Student: A lone tryptophan sits on a helix in this site on the 50S ribosomal protein L29 from Clostridiaceae. What does a nanobody need to fit around it?

The target is: MKLTLQHIRNLNEQQWDRLKEITLLHTRLAKEHIDIFNTPGVELRKQELKRQIVALRSERDEILATAS

The starting nanobody is: QVQLVESGGGLVQAGGSLRLSCAASGYTSGIKAMGWFRQAPGKEREGVAAMNAGGSATLYADSVKGRFTISRDKGKNTVYLQMDSLKPEDTATYYCAAVYLSRSGILKEQWGQGTQVTVSS

Predicted complex (target, then binder):
């Protein structure tokens, strides 16, 4: 993801607020993924965590693309 | 109307740390967001990290996420960039930028003078 001056120029407060929420959710999911990475029997949960992390990254990139 | 002064650059070994500061002065009440950008010789200036005026939300370039942290002093209008696990490819002139709404309602941008960061192997 490339960060540009147009991003900080054009993001409104609602978009900043959503980006904050995305960061907090991503951090929580990433921590759980790390915590359970070597735990036997949780492959479905690990797959779901990966999907959710990718979806959050995609939403962040979409918000930034709209601001650029 | 807004003045930005960067400090904290220098020479550091790969794996080391530096902390940059950007002090904003003048018409700071109109600042909507601030950020750090960098430019290496022969390359385009690129964004590194940014935050909104309240400091509640941050953004990072993928190349620095997990290694760099943007932060601020509440009430002092100083923004910091903590740079850890530095790599030779982080070598650049680092610039602070602010976006602010002027008293006449025009959205404007201000850049600092830049501070050099050099990371040797």
């Amino acid at each position: 993801m490339k960060l540009t001056l147009q991003h900080i120029r054009n993001l409104n407060e609602q978009q900043w607020d959503r980006l904050k929420e995305i960061t907090l959710l991503h951090t929580r999911l990433a921590k759980e993924h790390i915590d359970i990475f070597n735990t036997p029997g949780v492959e479905l949960r690990k797959q779901e965590l990966k999907r959710q992390i990718v979806a959050l990254r995609s939403e962040r990139d979409e918000i930034l693309a709209t601001a650029s | 109307q807004v003045q930005l002064v960067e400090s904290g650059g220098g020479l550091v070994q790969a794996g080391g740390s530096l902390r940059l500061s950007c002090a904003a002065s003048g018409y700071t009440s109109g600042i909507k967001a601030m950020g750090w950008f960098r430019q290496a010789p022969g390359k385009e200036r690129e964004g590194v990290a940014a935050m909104n005026a309240g400091g509640s939300a941050t953004l990072y370039a993928d190349s620095v996420k997990g290694r760099f942290t943007i932060s601020r002093d509440k009430g002092k209008n100083t923004v910091y960039l903590q740079m850890d696990s530095l790599k030779p490819e982080d070598t650049a002139t680092y610039y602070c930028a602010a976006v602010y709404l002027s008293r006449s309602g025009i959205l404007k941008e201000q850049w600092g003078q830049g501070t050099q960061v050099t990371v040797s192997s």

Tutor: That is target W16, numbering each chain sequentially, with no antibody scheme. All structures and binding effects here are computed predictions, not experimental findings. We compare each mutant with the reference, the best design so far.

Student: Binder T58, in CDR2, only grazes target T23. What does T58W do?

Tutor: It is predicted to stabilize the complex, and becomes the reference. W58 lies against target K20, whose long aliphatic stem probably suits a broad ring. Binder N52 also gains a hydrogen bond to target E13, and binder S56 a backbone hydrogen bond to K20.

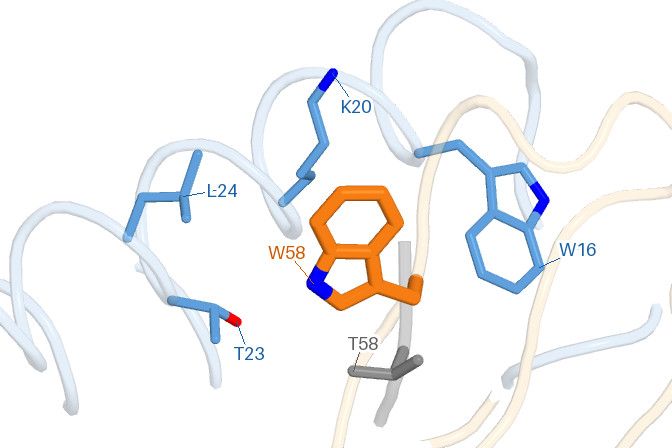
T58W near target W16, K20 and T23, with the old side chain gray, the new one orange and target residues blue. These views use one predicted model apiece and draw its polar contacts as dashes; only those that persist from model to model count as bonds in the text.

Student: In CDR3, E109 rests against target L5. How about E109V?

Tutor: That is expected to hurt. Valine still touches L5, but binder A97 and V99 no longer do, and binder D62 loses its salt bridge to target R57. The branched side chain may disturb how its neighbors settle.

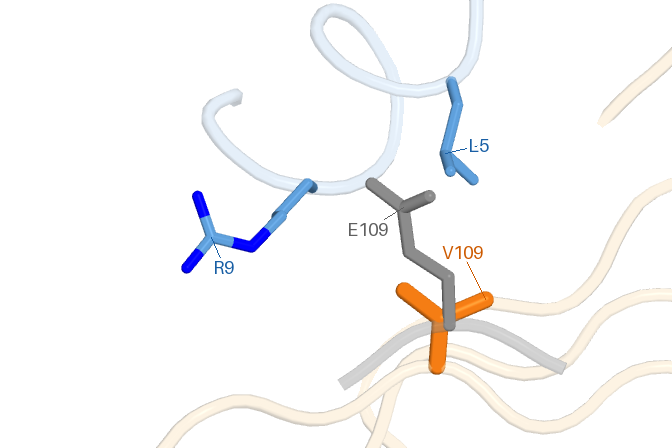
E109V beside target L5 and R9.

Student: Binder S56 and W58 both contact target K20. What about S56D with W58T?

Tutor: The predicted effect is negative. D56 forms a salt bridge with K20 but sits near the like-charged target D17, while T58 only brushes the helix. Losing the ring may outweigh the new charge pair, though this mutant doesn't separate the changes.

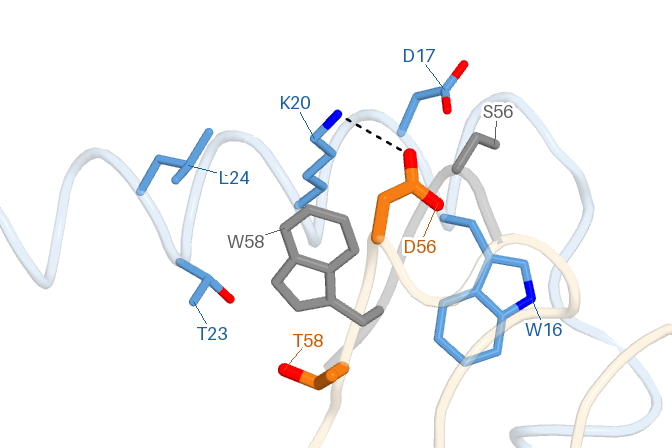
S56D and W58T near target W16, D17, K20 and T23.

Student: L59 in CDR2 touches target L3, W16 and L19, and L107 in CDR3 touches target R9. What of L59E with L107F?

Tutor: Together they are predicted to destabilize the complex greatly. No reliable pose emerges, so the new contacts are unknown. A charge among nonpolar residues is a plausible cause, but the phenylalanine could contribute.

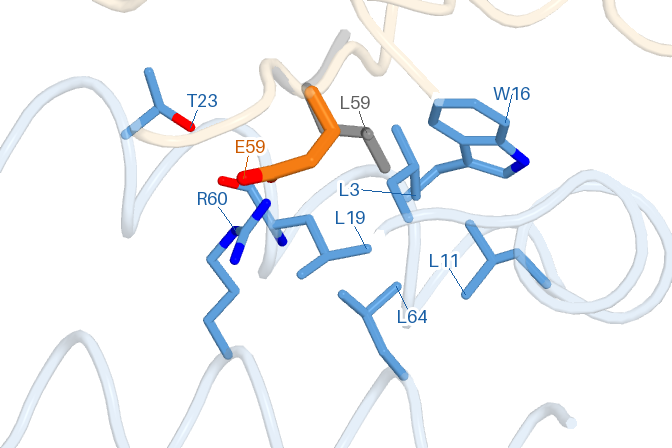
L59E overlaid on the reference pose, among target L3, W16 and L19.

Student: And L59D alone, facing that same patch?

Tutor: It is expected to hurt badly, again leaving no trustworthy pose. Here one position is responsible, probably because a carboxylate gives up water and gets little back from leucines and a tryptophan.

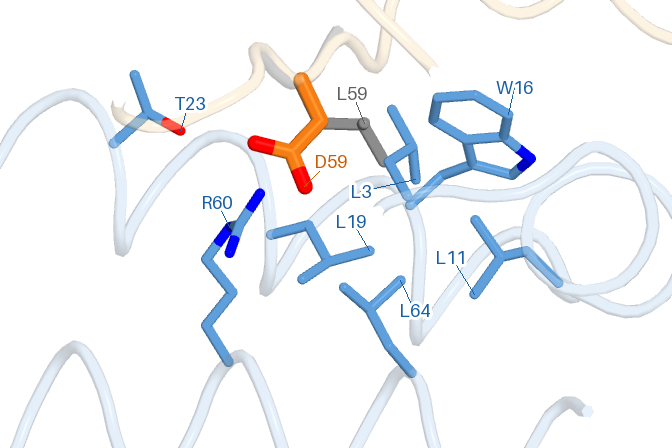
L59D overlaid on the reference pose, among target L3, W16 and L19.

Student: Binder N52 bonds to target E13 and touches W16, while binder W58 covers target K20. What happens with N52Y and W58R?

Tutor: The predicted effect is strongly negative, and the arrangement is uncertain. Tyrosine may be too bulky for the asparagine's place, and arginine may repel K20. Either could matter.

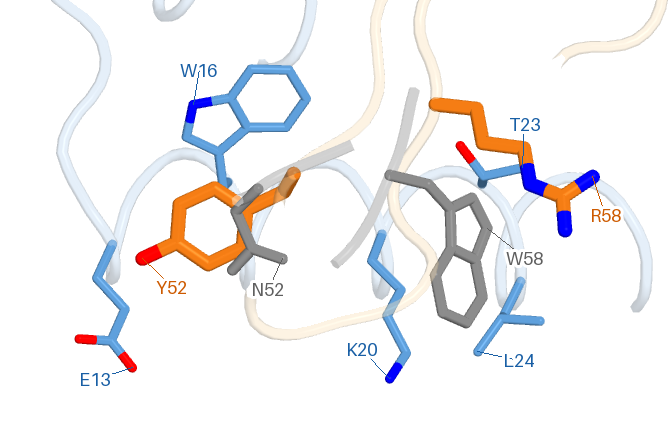
N52Y and W58R near target E13, W16 and K20.

Student: In CDR3, V99 touches target L5 and R9, and binder E109 touches L5. How does V99A with E109R fare?

Tutor: This pair is expected to hurt greatly, with no dependable structure to inspect. Alanine presumably gives up nonpolar contact, while arginine brings a positive charge toward R9.

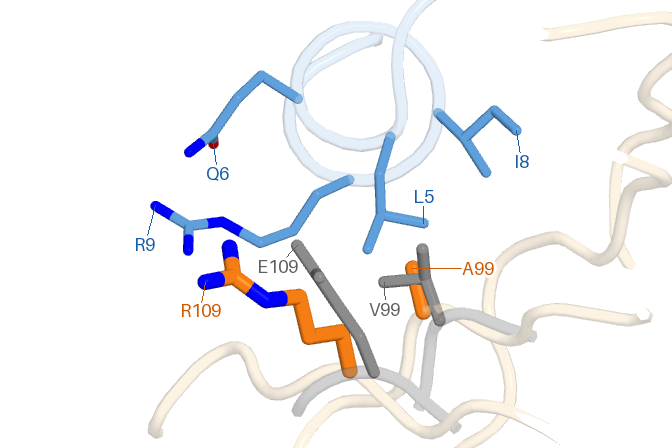
V99A and E109R beside target L5, I8 and R9.

Student: M51 in CDR2 hardly reaches target W16. What does M51F give?

Tutor: It is predicted to destabilize the complex. Phenylalanine hardly reaches W16 either, so the contacts don't explain the result.

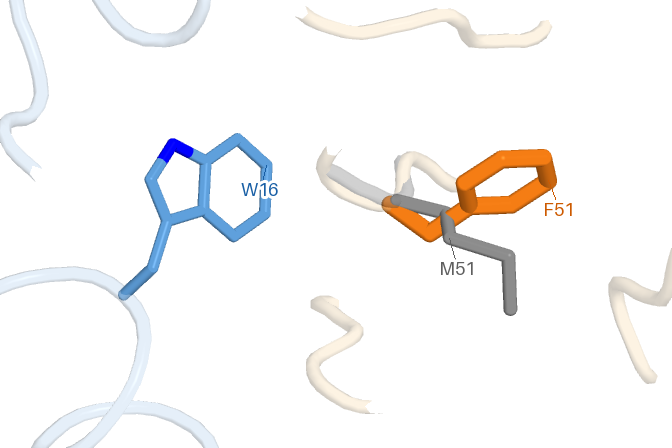
M51F with target W16.

Student: A33 in CDR1 touches target W16, as does binder L59, which also meets target L3 and L19. What about A33G with L59V?

Tutor: The predicted effect is positive, and both changes join W58 in the reference. V59 keeps L3 and L19, G33 just grazes target I8, and binder V99 gains contact with I8. Both smaller residues give up W16, perhaps easing crowding there, but neither can take the credit alone.

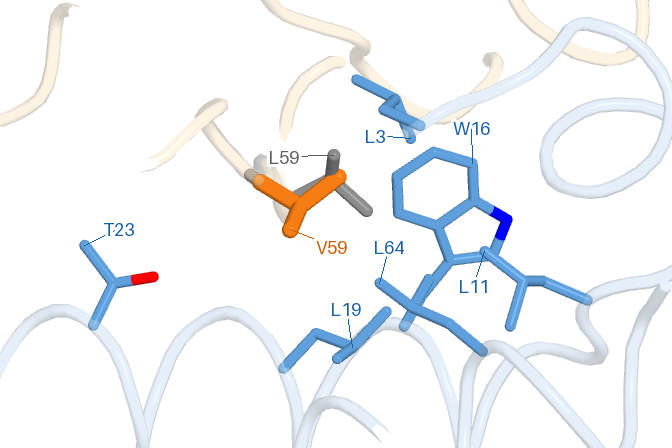
L59V among target L3, W16 and L19.

Student: Binder S56 has its backbone hydrogen bond to target K20. What does S56D do by itself?

Tutor: The predicted effect is neutral, so serine stays. The bond survives, and the nearby target D17 seems tolerable. That points toward the lost tryptophan as the trouble in the earlier pairing.

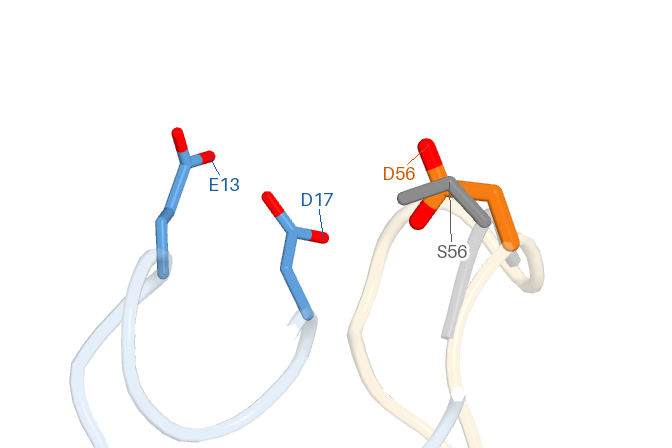
S56D near target E13 and D17.

Student: L101 in CDR3 has no consistent contact with the target. And L101N?

Tutor: It is expected to make little difference and isn't kept. Asparagine finds no regular partner either, so the position probably lies outside the interface.

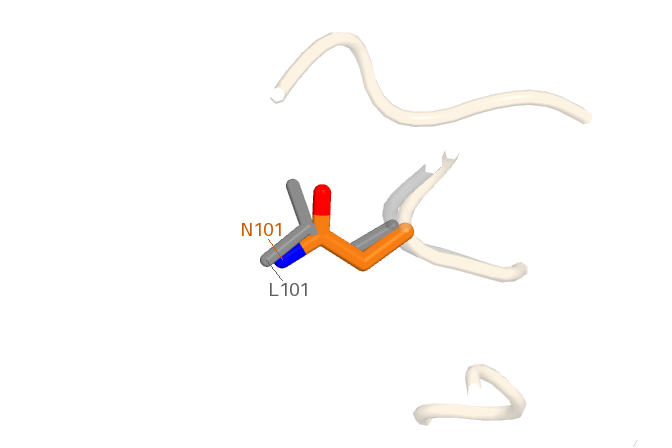
L101N, with no target residue close enough to draw.

Student: Binder L107 leans on target R9. How about L107I?

Tutor: Predicted stability is about the same, and the reference stands. Isoleucine also leans on R9, apparently offering a similar nonpolar surface, although binder V99 loses touch with target L5.

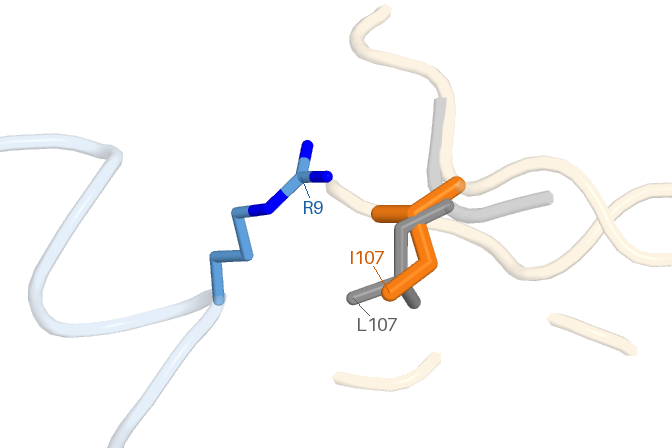
L107I beside target R9.

Student: Binder W58 meets target K20, and binder V59 meets target L3 and L19. What if W58T and V59L restore the starting residues?

Tutor: That is expected to hurt. L59 adds target W16 and L64 to its contacts, but T58 only skims W16, and binder Y60 loses target T23. The leucine's extra reach apparently doesn't make up for the missing ring.

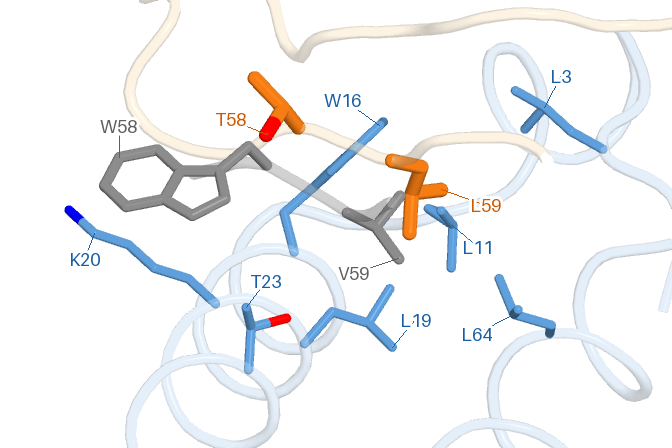
W58T and V59L near target L3, W16, L19 and K20.

Student: And W58T alone, replacing the ring on target K20?

Tutor: It is predicted to destabilize the complex. Threonine makes only glancing contacts, and the hydrogen bonds from binder N52 and S56 disappear. Those bonds arrive and leave with tryptophan here, suggesting that it helps seat CDR2 along the helix.

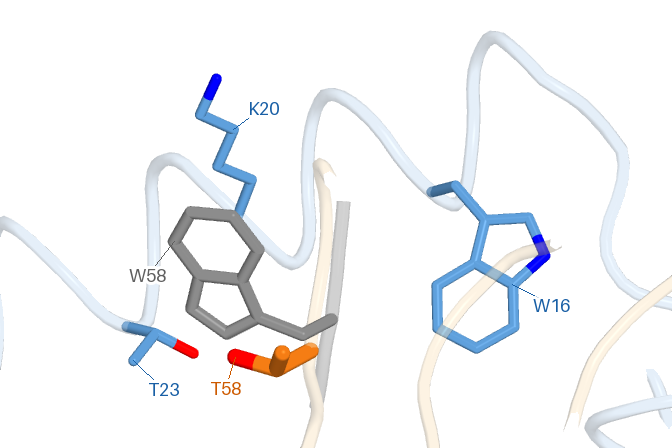
W58T near target W16, K20 and T23.

Student: In CDR2, A57 lies against target W16 and K20, and binder N52 contacts target E13 and W16. What of N52E with A57V?

Tutor: The predicted effect is strongly negative, with no credible pose. Glutamate could repel E13, and valine may not fit where alanine does, but their shares are unknown.

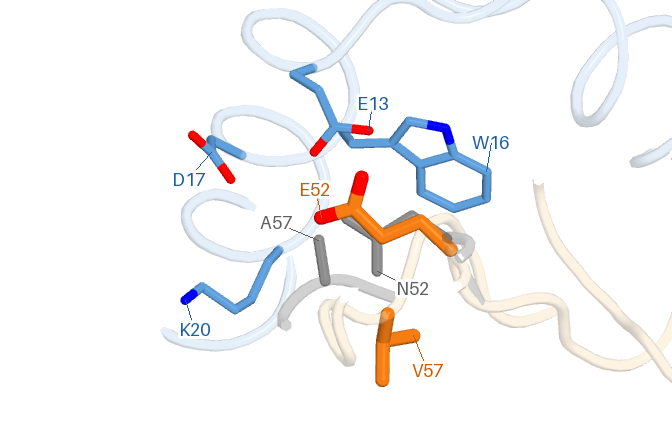
N52E and A57V overlaid on the reference pose, near target E13, W16, D17 and K20.

Student: A97 in CDR3 touches target L5. What does A97V do?

Tutor: It is expected neither to help nor to hurt, so alanine remains. Valine keeps the L5 contact, and binder V59 picks up target W16. There seems to be room for a little more bulk, without reward.

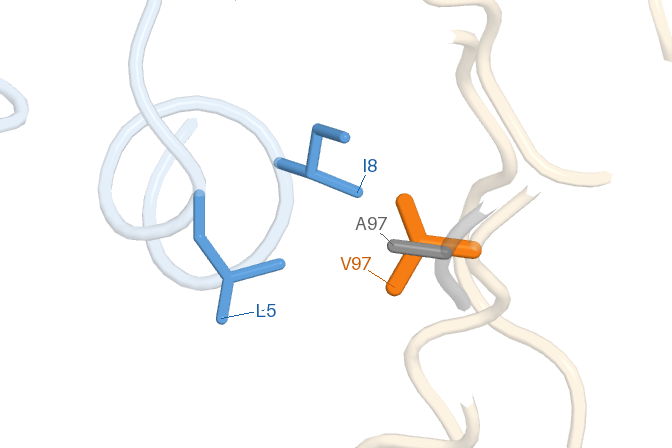
A97V beside target L5 and I8.

Student: Binder S56 bonds to target K20, and binder A57 touches both W16 and K20. How about S56Y with A57Y?

Tutor: They are predicted to destabilize the complex severely, and no pose can be trusted. Two large rings probably crowd a loop that runs close to the helix, though either might suffice.

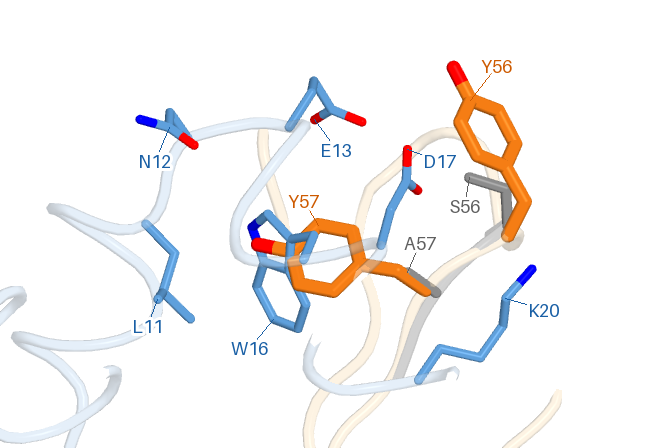
S56Y and A57Y overlaid on the reference pose, near target E13, W16, D17 and K20.

Student: Which design comes out best overall?

Tutor: The one carrying A33G, T58W and L59V. It is predicted to be far better than the start, with moderate confidence in its modelled interface.

Its sequence is: QVQLVESGGGLVQAGGSLRLSCAASGYTSGIKGMGWFRQAPGKEREGVAAMNAGGSAWVYADSVKGRFTISRDKGKNTVYLQMDSLKPEDTATYYCAAVYLSRSGILKEQWGQGTQVTVSS

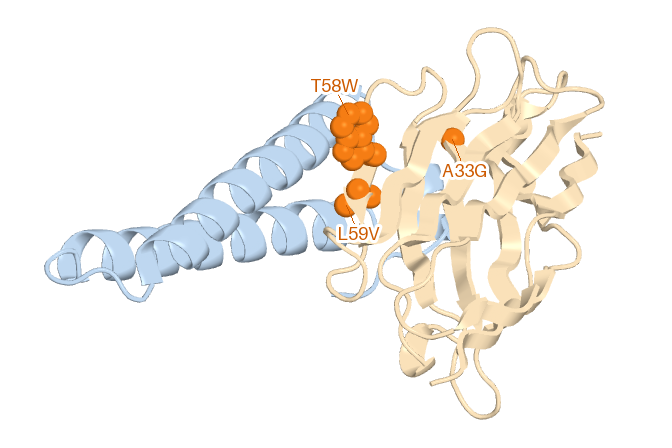
The final complex, with the target pale blue, the binder pale orange and side chains that differ from the start as orange spheres.

Student: So what does this target want from a binder?

Tutor: In CDR2, the predictions favor tryptophan at 58 against target K20 and a nonpolar residue at 59 against target L3 and L19, best as valine paired with glycine at 33 in CDR1. They also favor keeping binder N52, which bonds to target E13, and the small A57 beside target W16.

Binder F37, A97, V99 and W111 supply nonpolar cover around target L5, while binder E109 pairs with target R9, and binder D62 with target R57 and R60. The framework residues among these are supported only by modelled contacts.

The predictions argue against aspartate at 59, threonine at 58, phenylalanine at 51 and valine at 109. Less certainly, since the evidence comes from paired changes, they disfavor added bulk at 52, 56 and 57, and like charges facing target E13, K20 or R9.